The problem posed by this site on aminoalkylphosphonate N-acetyltransferase from Xanthobacteraceae was how to cover an exposed hydrophobic helix while accommodating the charge at its edge. The binder was a helical miniprotein of 82 residues. All structures and binding effects described here came from computation, not from experiment.

Target sequence: MAAEFDAVLSVAPVLIEPATRADLPAIVEILALETMFGVRDSVDPADFADYEQAFAAIADDPRTTLYVARVGGRVLGTFQLLLMRALTRHGAVLAIAEAVQVHPEARGQGVGGAMMAFAAEEAKRRGAASLQLVSNKKRLDAHRFYERAGFEKRLDGFKMEL

Starting binder: MSEREKQIIEALRILLRLLKKAKEENDEEFLRKLKVYVGAFIYELEDIRGGDYKFSKEYFEVQSKDNIDEVIKFLEEYLEKQ

At the outset, the binder's first two helices enclosed the target's N-terminal segment. Binder residues Ile14, Leu15, Leu18, Phe30, Leu34, Tyr37 and Phe41 formed a largely nonpolar surface against target residues Met1 through Pro13, while the binder's Arg17 and Lys21 paired with the target's Glu4. Each design was compared with the parent sequence, meaning the best one found up to that point.

Once R17E and L18K were made in the first helix, the binder was predicted to grip the target far more loosely. No reliable pose emerged. Binder Arg17 had formed a salt bridge with the target's Glu4, and Leu18 had covered its Met1, Glu4 and Phe5. Charge repulsion and burial of a lysine were both plausible penalties.

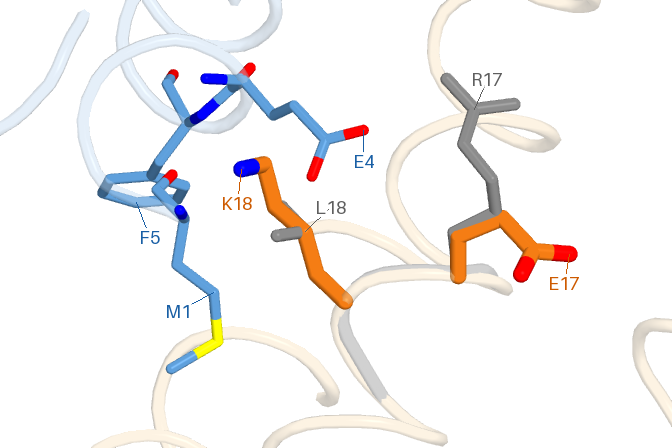
R17E and L18K beside target Met1, Glu4 and Phe5, with old side chains in gray, new ones in orange and target residues in blue. Here and below, any dashes link polar atoms that lie close in one sampled model; some don't hold up in repeat predictions, and the text doesn't count them.

The pairing of E25L with F41Q gave a looser predicted binder, again with an uncertain pose. Binder Glu25 had only grazed the target's Met1, but Phe41, in the second helix, had lain against its Val8, Val11, Ala12 and Pro13. A polar amide probably suited that patch poorly, although the swaps were not separated.

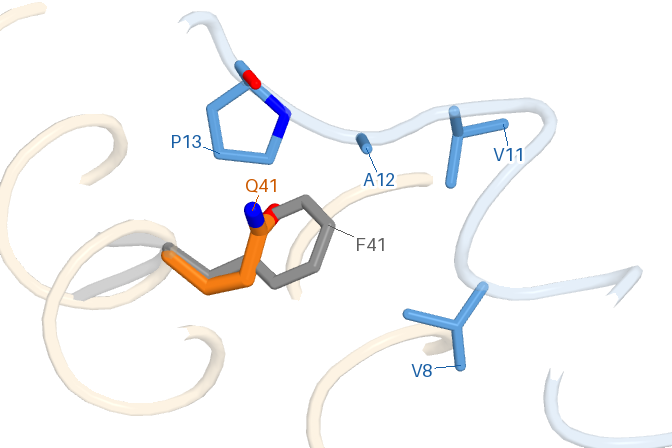
F41Q beside target Val8, Val11, Ala12 and Pro13.

K57R, in the third helix, was computed to be strongly favorable. The lysine had made no lasting contact, whereas the longer arginine rested against the target's Glu121. The binder's Tyr43 also gained a hydrogen bond to the backbone of target Gly113, its Phe60 reached target Phe118, and its Tyr37 met target Val8. The benefit seemed to come from broader engagement of the target's second helical patch. This design became the parent sequence.

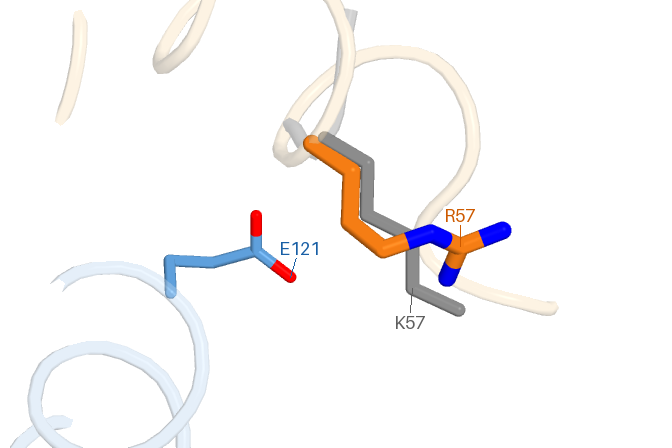
K57R beside target Glu121.

With E44A and S64M, the modelled grip weakened greatly. Binder Ala44 settled against target Pro13, which the glutamate had hardly reached, but Met64 lost the contact that serine had made with target Arg125. The binder shifted, and its Tyr37 left the target's Val8 and Pro13.

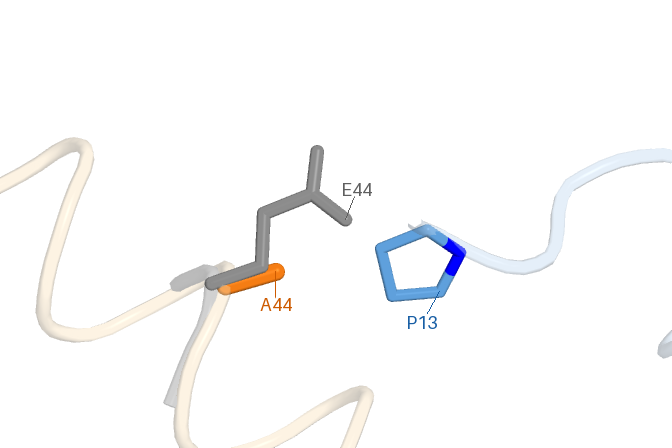
E44A beside target Pro13.

Y43W, in the second helix, produced a much looser binder in the prediction. The tyrosine had lain on target Gly113, Ala114 and Ala117; the indole instead met Gly110, Gly113, Phe145, Arg148 and Ala149, and the hydrogen bond to Gly113 disappeared. As the pose moved, binder Arg4, Lys33 and Tyr37 lost contacts with the target's N-terminal helix, suggesting that the larger ring fitted at the expense of the original interface.

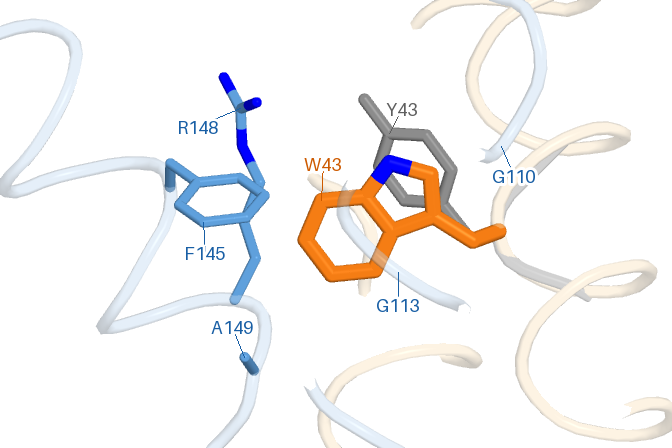
Y43W beside target Gly110, Gly113, Phe145, Arg148 and Ala149.

Y43W together with S64M was predicted to be highly unfavorable. Binder Trp43 lay on target Gly110 and Gly113, while Met64 met Ala120 and Glu121 and made a backbone hydrogen bond to Lys124. The pose again shifted, with the same losses along the target's N-terminal helix.

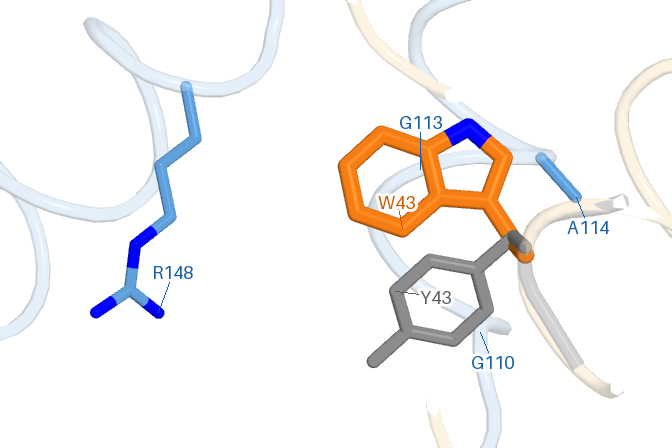
Y43W beside target Gly110, Gly113, Ala114 and Arg148.

After F30M and F41Y, the expected hold on the target was far weaker, and the binder could not be placed with confidence. Its Phe30 had covered target Met1 and Phe5, and its Phe41 had covered Val8, Val11 and Pro13. Losing a rigid ring at one position or introducing a hydroxyl at the other could each have disturbed this nonpolar packing.

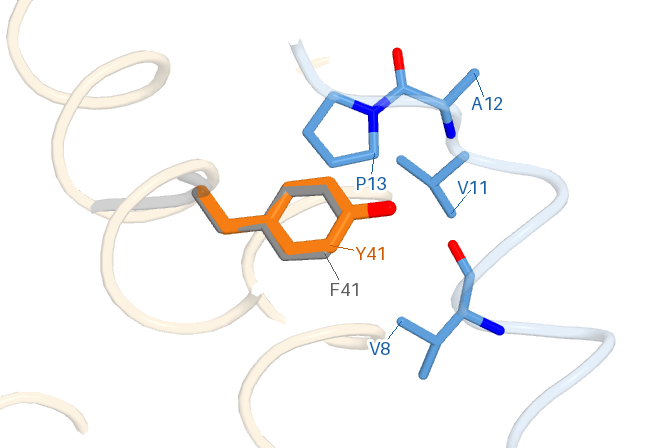
F41Y beside target Val8, Val11, Ala12 and Pro13.

Combining F41L with Y43W yielded a tighter predicted binder. The binder's Leu41 touched only target Ala12, and its Trp43 spread over Gly112, Gly113, Phe145, Arg148 and Ala149, with a backbone hydrogen bond to Arg148. In the shifted pose, binder Gln7 and Ala11 reached target Val11, while Tyr37 and Ala40 left target Pro13. Since tryptophan alone had been costly, the smaller leucine probably allowed the binder to seat the indole while holding the target's N-terminal helix. Leucine was never tested alone. Both swaps entered the parent sequence.

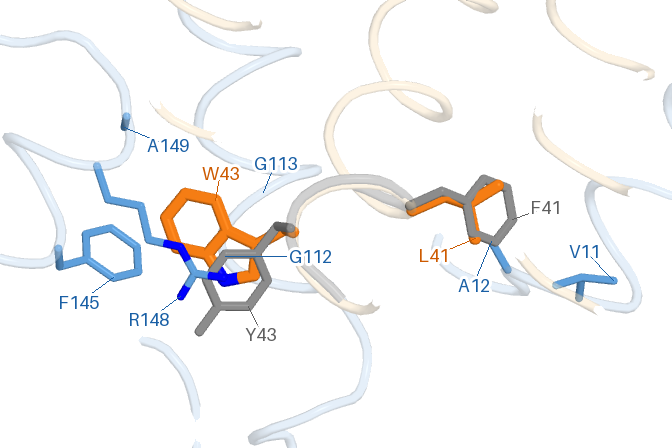
F41L and Y43W beside target Val11, Ala12, Gly112, Gly113, Phe145, Arg148 and Ala149.

E44A and S64M, applied to this new parent, were computed to be very unfavorable. Binder Glu44 had now been resting on target Gly108 and Gln109, which alanine scarcely reached, and Met64 only brushed Ala120 and Lys124. Target Arg148 lost both its hydrogen bond with binder Trp43 and its salt bridge with binder Asp47.

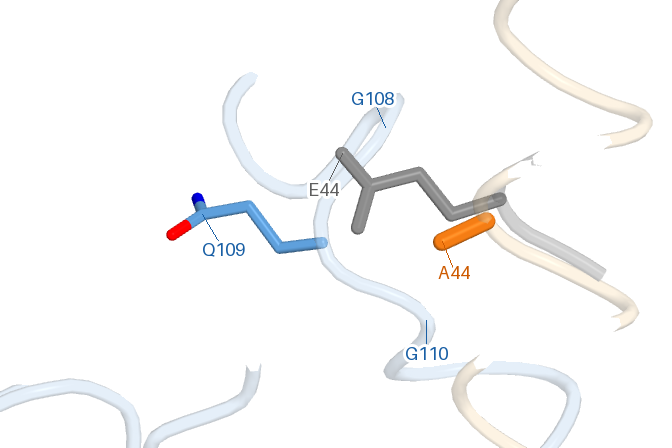
E44A beside target Gly108, Gln109 and Gly110.

When S64M was made alone, the predicted grip loosened. Like the serine before it, the methionine made only glancing contact near target Lys124, and the bond from binder Trp43 to target Arg148 again vanished. The milder penalty implied that E44A had added to the cost of the preceding pair.

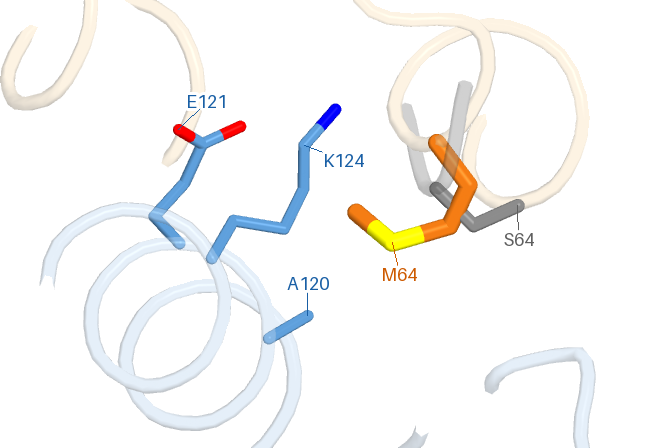
S64M beside target Ala120, Glu121 and Lys124.

The design carrying A11Y and Y53Q was modelled as a far looser binder and had no dependable pose. Binder Ala11 had fitted against target Val11, perhaps leaving no room for a ring, while Tyr53, in a binder loop, had lain on target Arg148. Either swap could have been responsible.

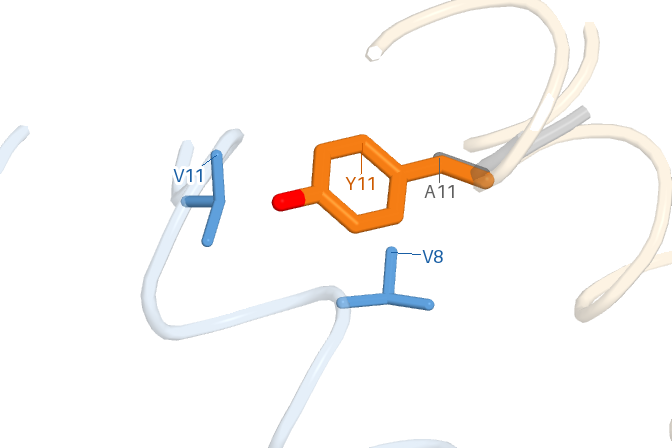
A11Y beside target Val8 and Val11.

L15V with R57M was unfavorable in the calculation. Binder Val15 still touched target Val8, and Met57 still touched target Arg148. However, the backbone-to-backbone hydrogen bond between binder position 57 and Arg148 was gone, as was the bond from Trp43. Methionine has the same backbone groups as arginine, so these losses probably reflected a subtle change in seating.

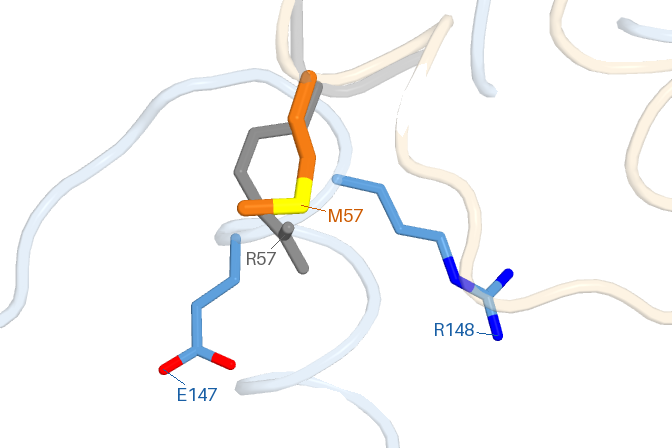
R57M beside target Glu147 and Arg148.

With Y37F and Y53G in place, the binder was predicted to grip about as tightly as the parent sequence, which was retained. Binder Phe37 gave up the hydrogen bond to the backbone of target Val14 but kept the ring against Phe5, Val8 and Leu9. Gly53 largely withdrew from target Arg148, while binder Glu46 and Ser56 gained a salt bridge and a hydrogen bond to it, possibly in compensation.

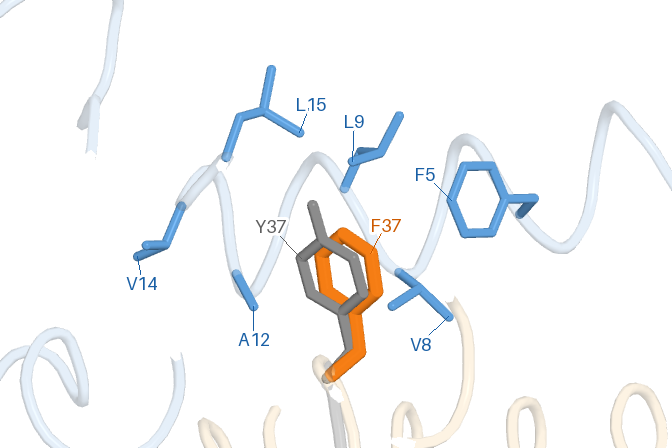
Y37F beside target Phe5, Val8, Leu9, Ala12, Val14 and Leu15.

E46A, in the second helix, gave a weaker predicted binder. The glutamate had only skimmed target Arg148, yet its removal cost the binder's Trp43 and Asp47 their bonds to that residue. Its negative charge may have helped to hold the arginine in position.

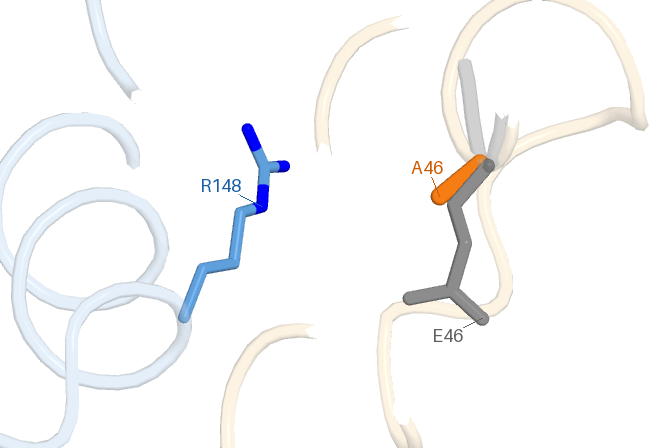
E46A beside target Arg148.

Y37R with A40G was computed to be severely unfavorable, leaving no trustworthy pose. The first swap replaced the binder's ring against target Phe5, Val8, Leu9 and Val14 with a charged chain. The second removed a methyl group from against target Ala114 and may have destabilized the binder's helix. Their costs could not be separated.

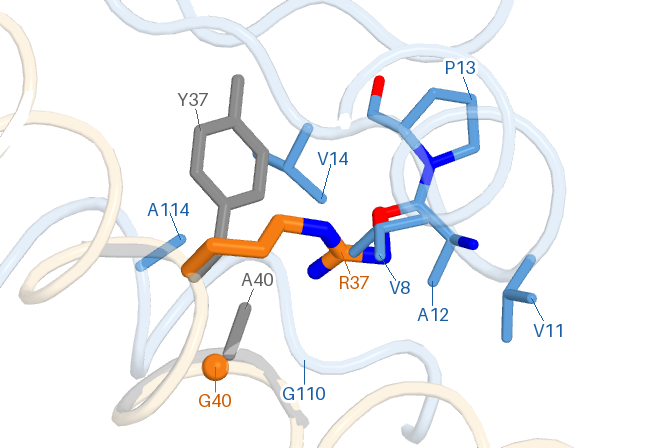
Y37R and A40G beside target Val8, Val11, Ala12, Pro13, Val14, Gly110 and Ala114.

Once L18Q was made, the modelled hold slackened. The binder's glutamine formed a hydrogen bond to target Glu4 but gave up leucine's packing on Met1, Glu4 and Phe5. An exposed polar bond apparently did not repay the lost nonpolar cover, consistent with the earlier design that placed lysine here.

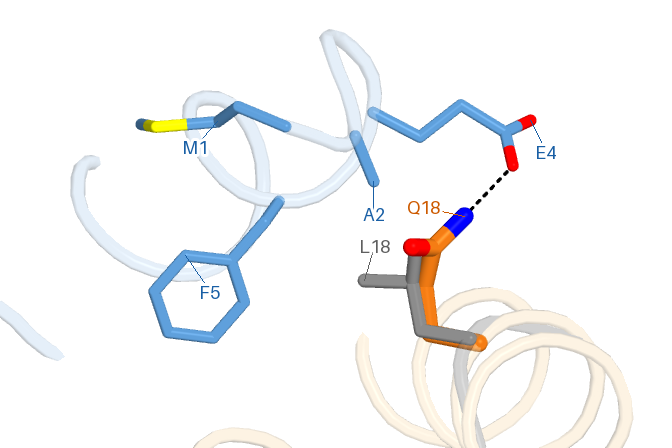
L18Q beside target Met1, Ala2, Glu4 and Phe5.

The best design overall carried F41L, Y43W and K57R. It had a confidently modelled interface and was predicted to bind far more tightly than the starting binder.

Final binder: MSEREKQIIEALRILLRLLKKAKEENDEEFLRKLKVYVGALIWELEDIRGGDYKFSREYFEVQSKDNIDEVIKFLEEYLEKQ

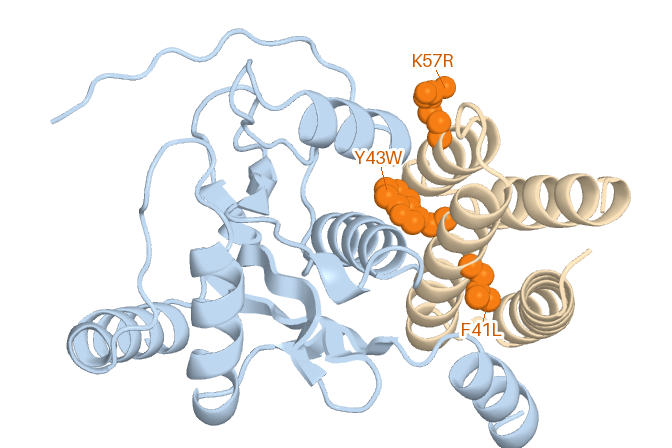
The final complex, with the target in pale blue, the binder in pale orange and the side chains that differ from the start as orange spheres.

The predictions favored a binder that held two target patches at once. Against the target's N-terminal helix, they favored nonpolar side chains at binder positions 18, 30 and 41, an aromatic ring at 37 whose hydroxyl appeared dispensable, a small residue at 11, and Arg17 opposite target Glu4. Several of these preferences rested on paired swaps and remained tentative.

Around target Gly113, Phe145 and Arg148, the models favored tryptophan at binder position 43, but only when accompanied by leucine at 41. They also favored arginine at 57, glutamate retained at 44, and the acidic Glu46 and Asp47 near the target's Arg148. The changes to avoid were polar or charged groups in the hydrophobic patch, methionine at binder position 64, and swaps that stripped target Arg148 of its hydrogen bond and salt bridge.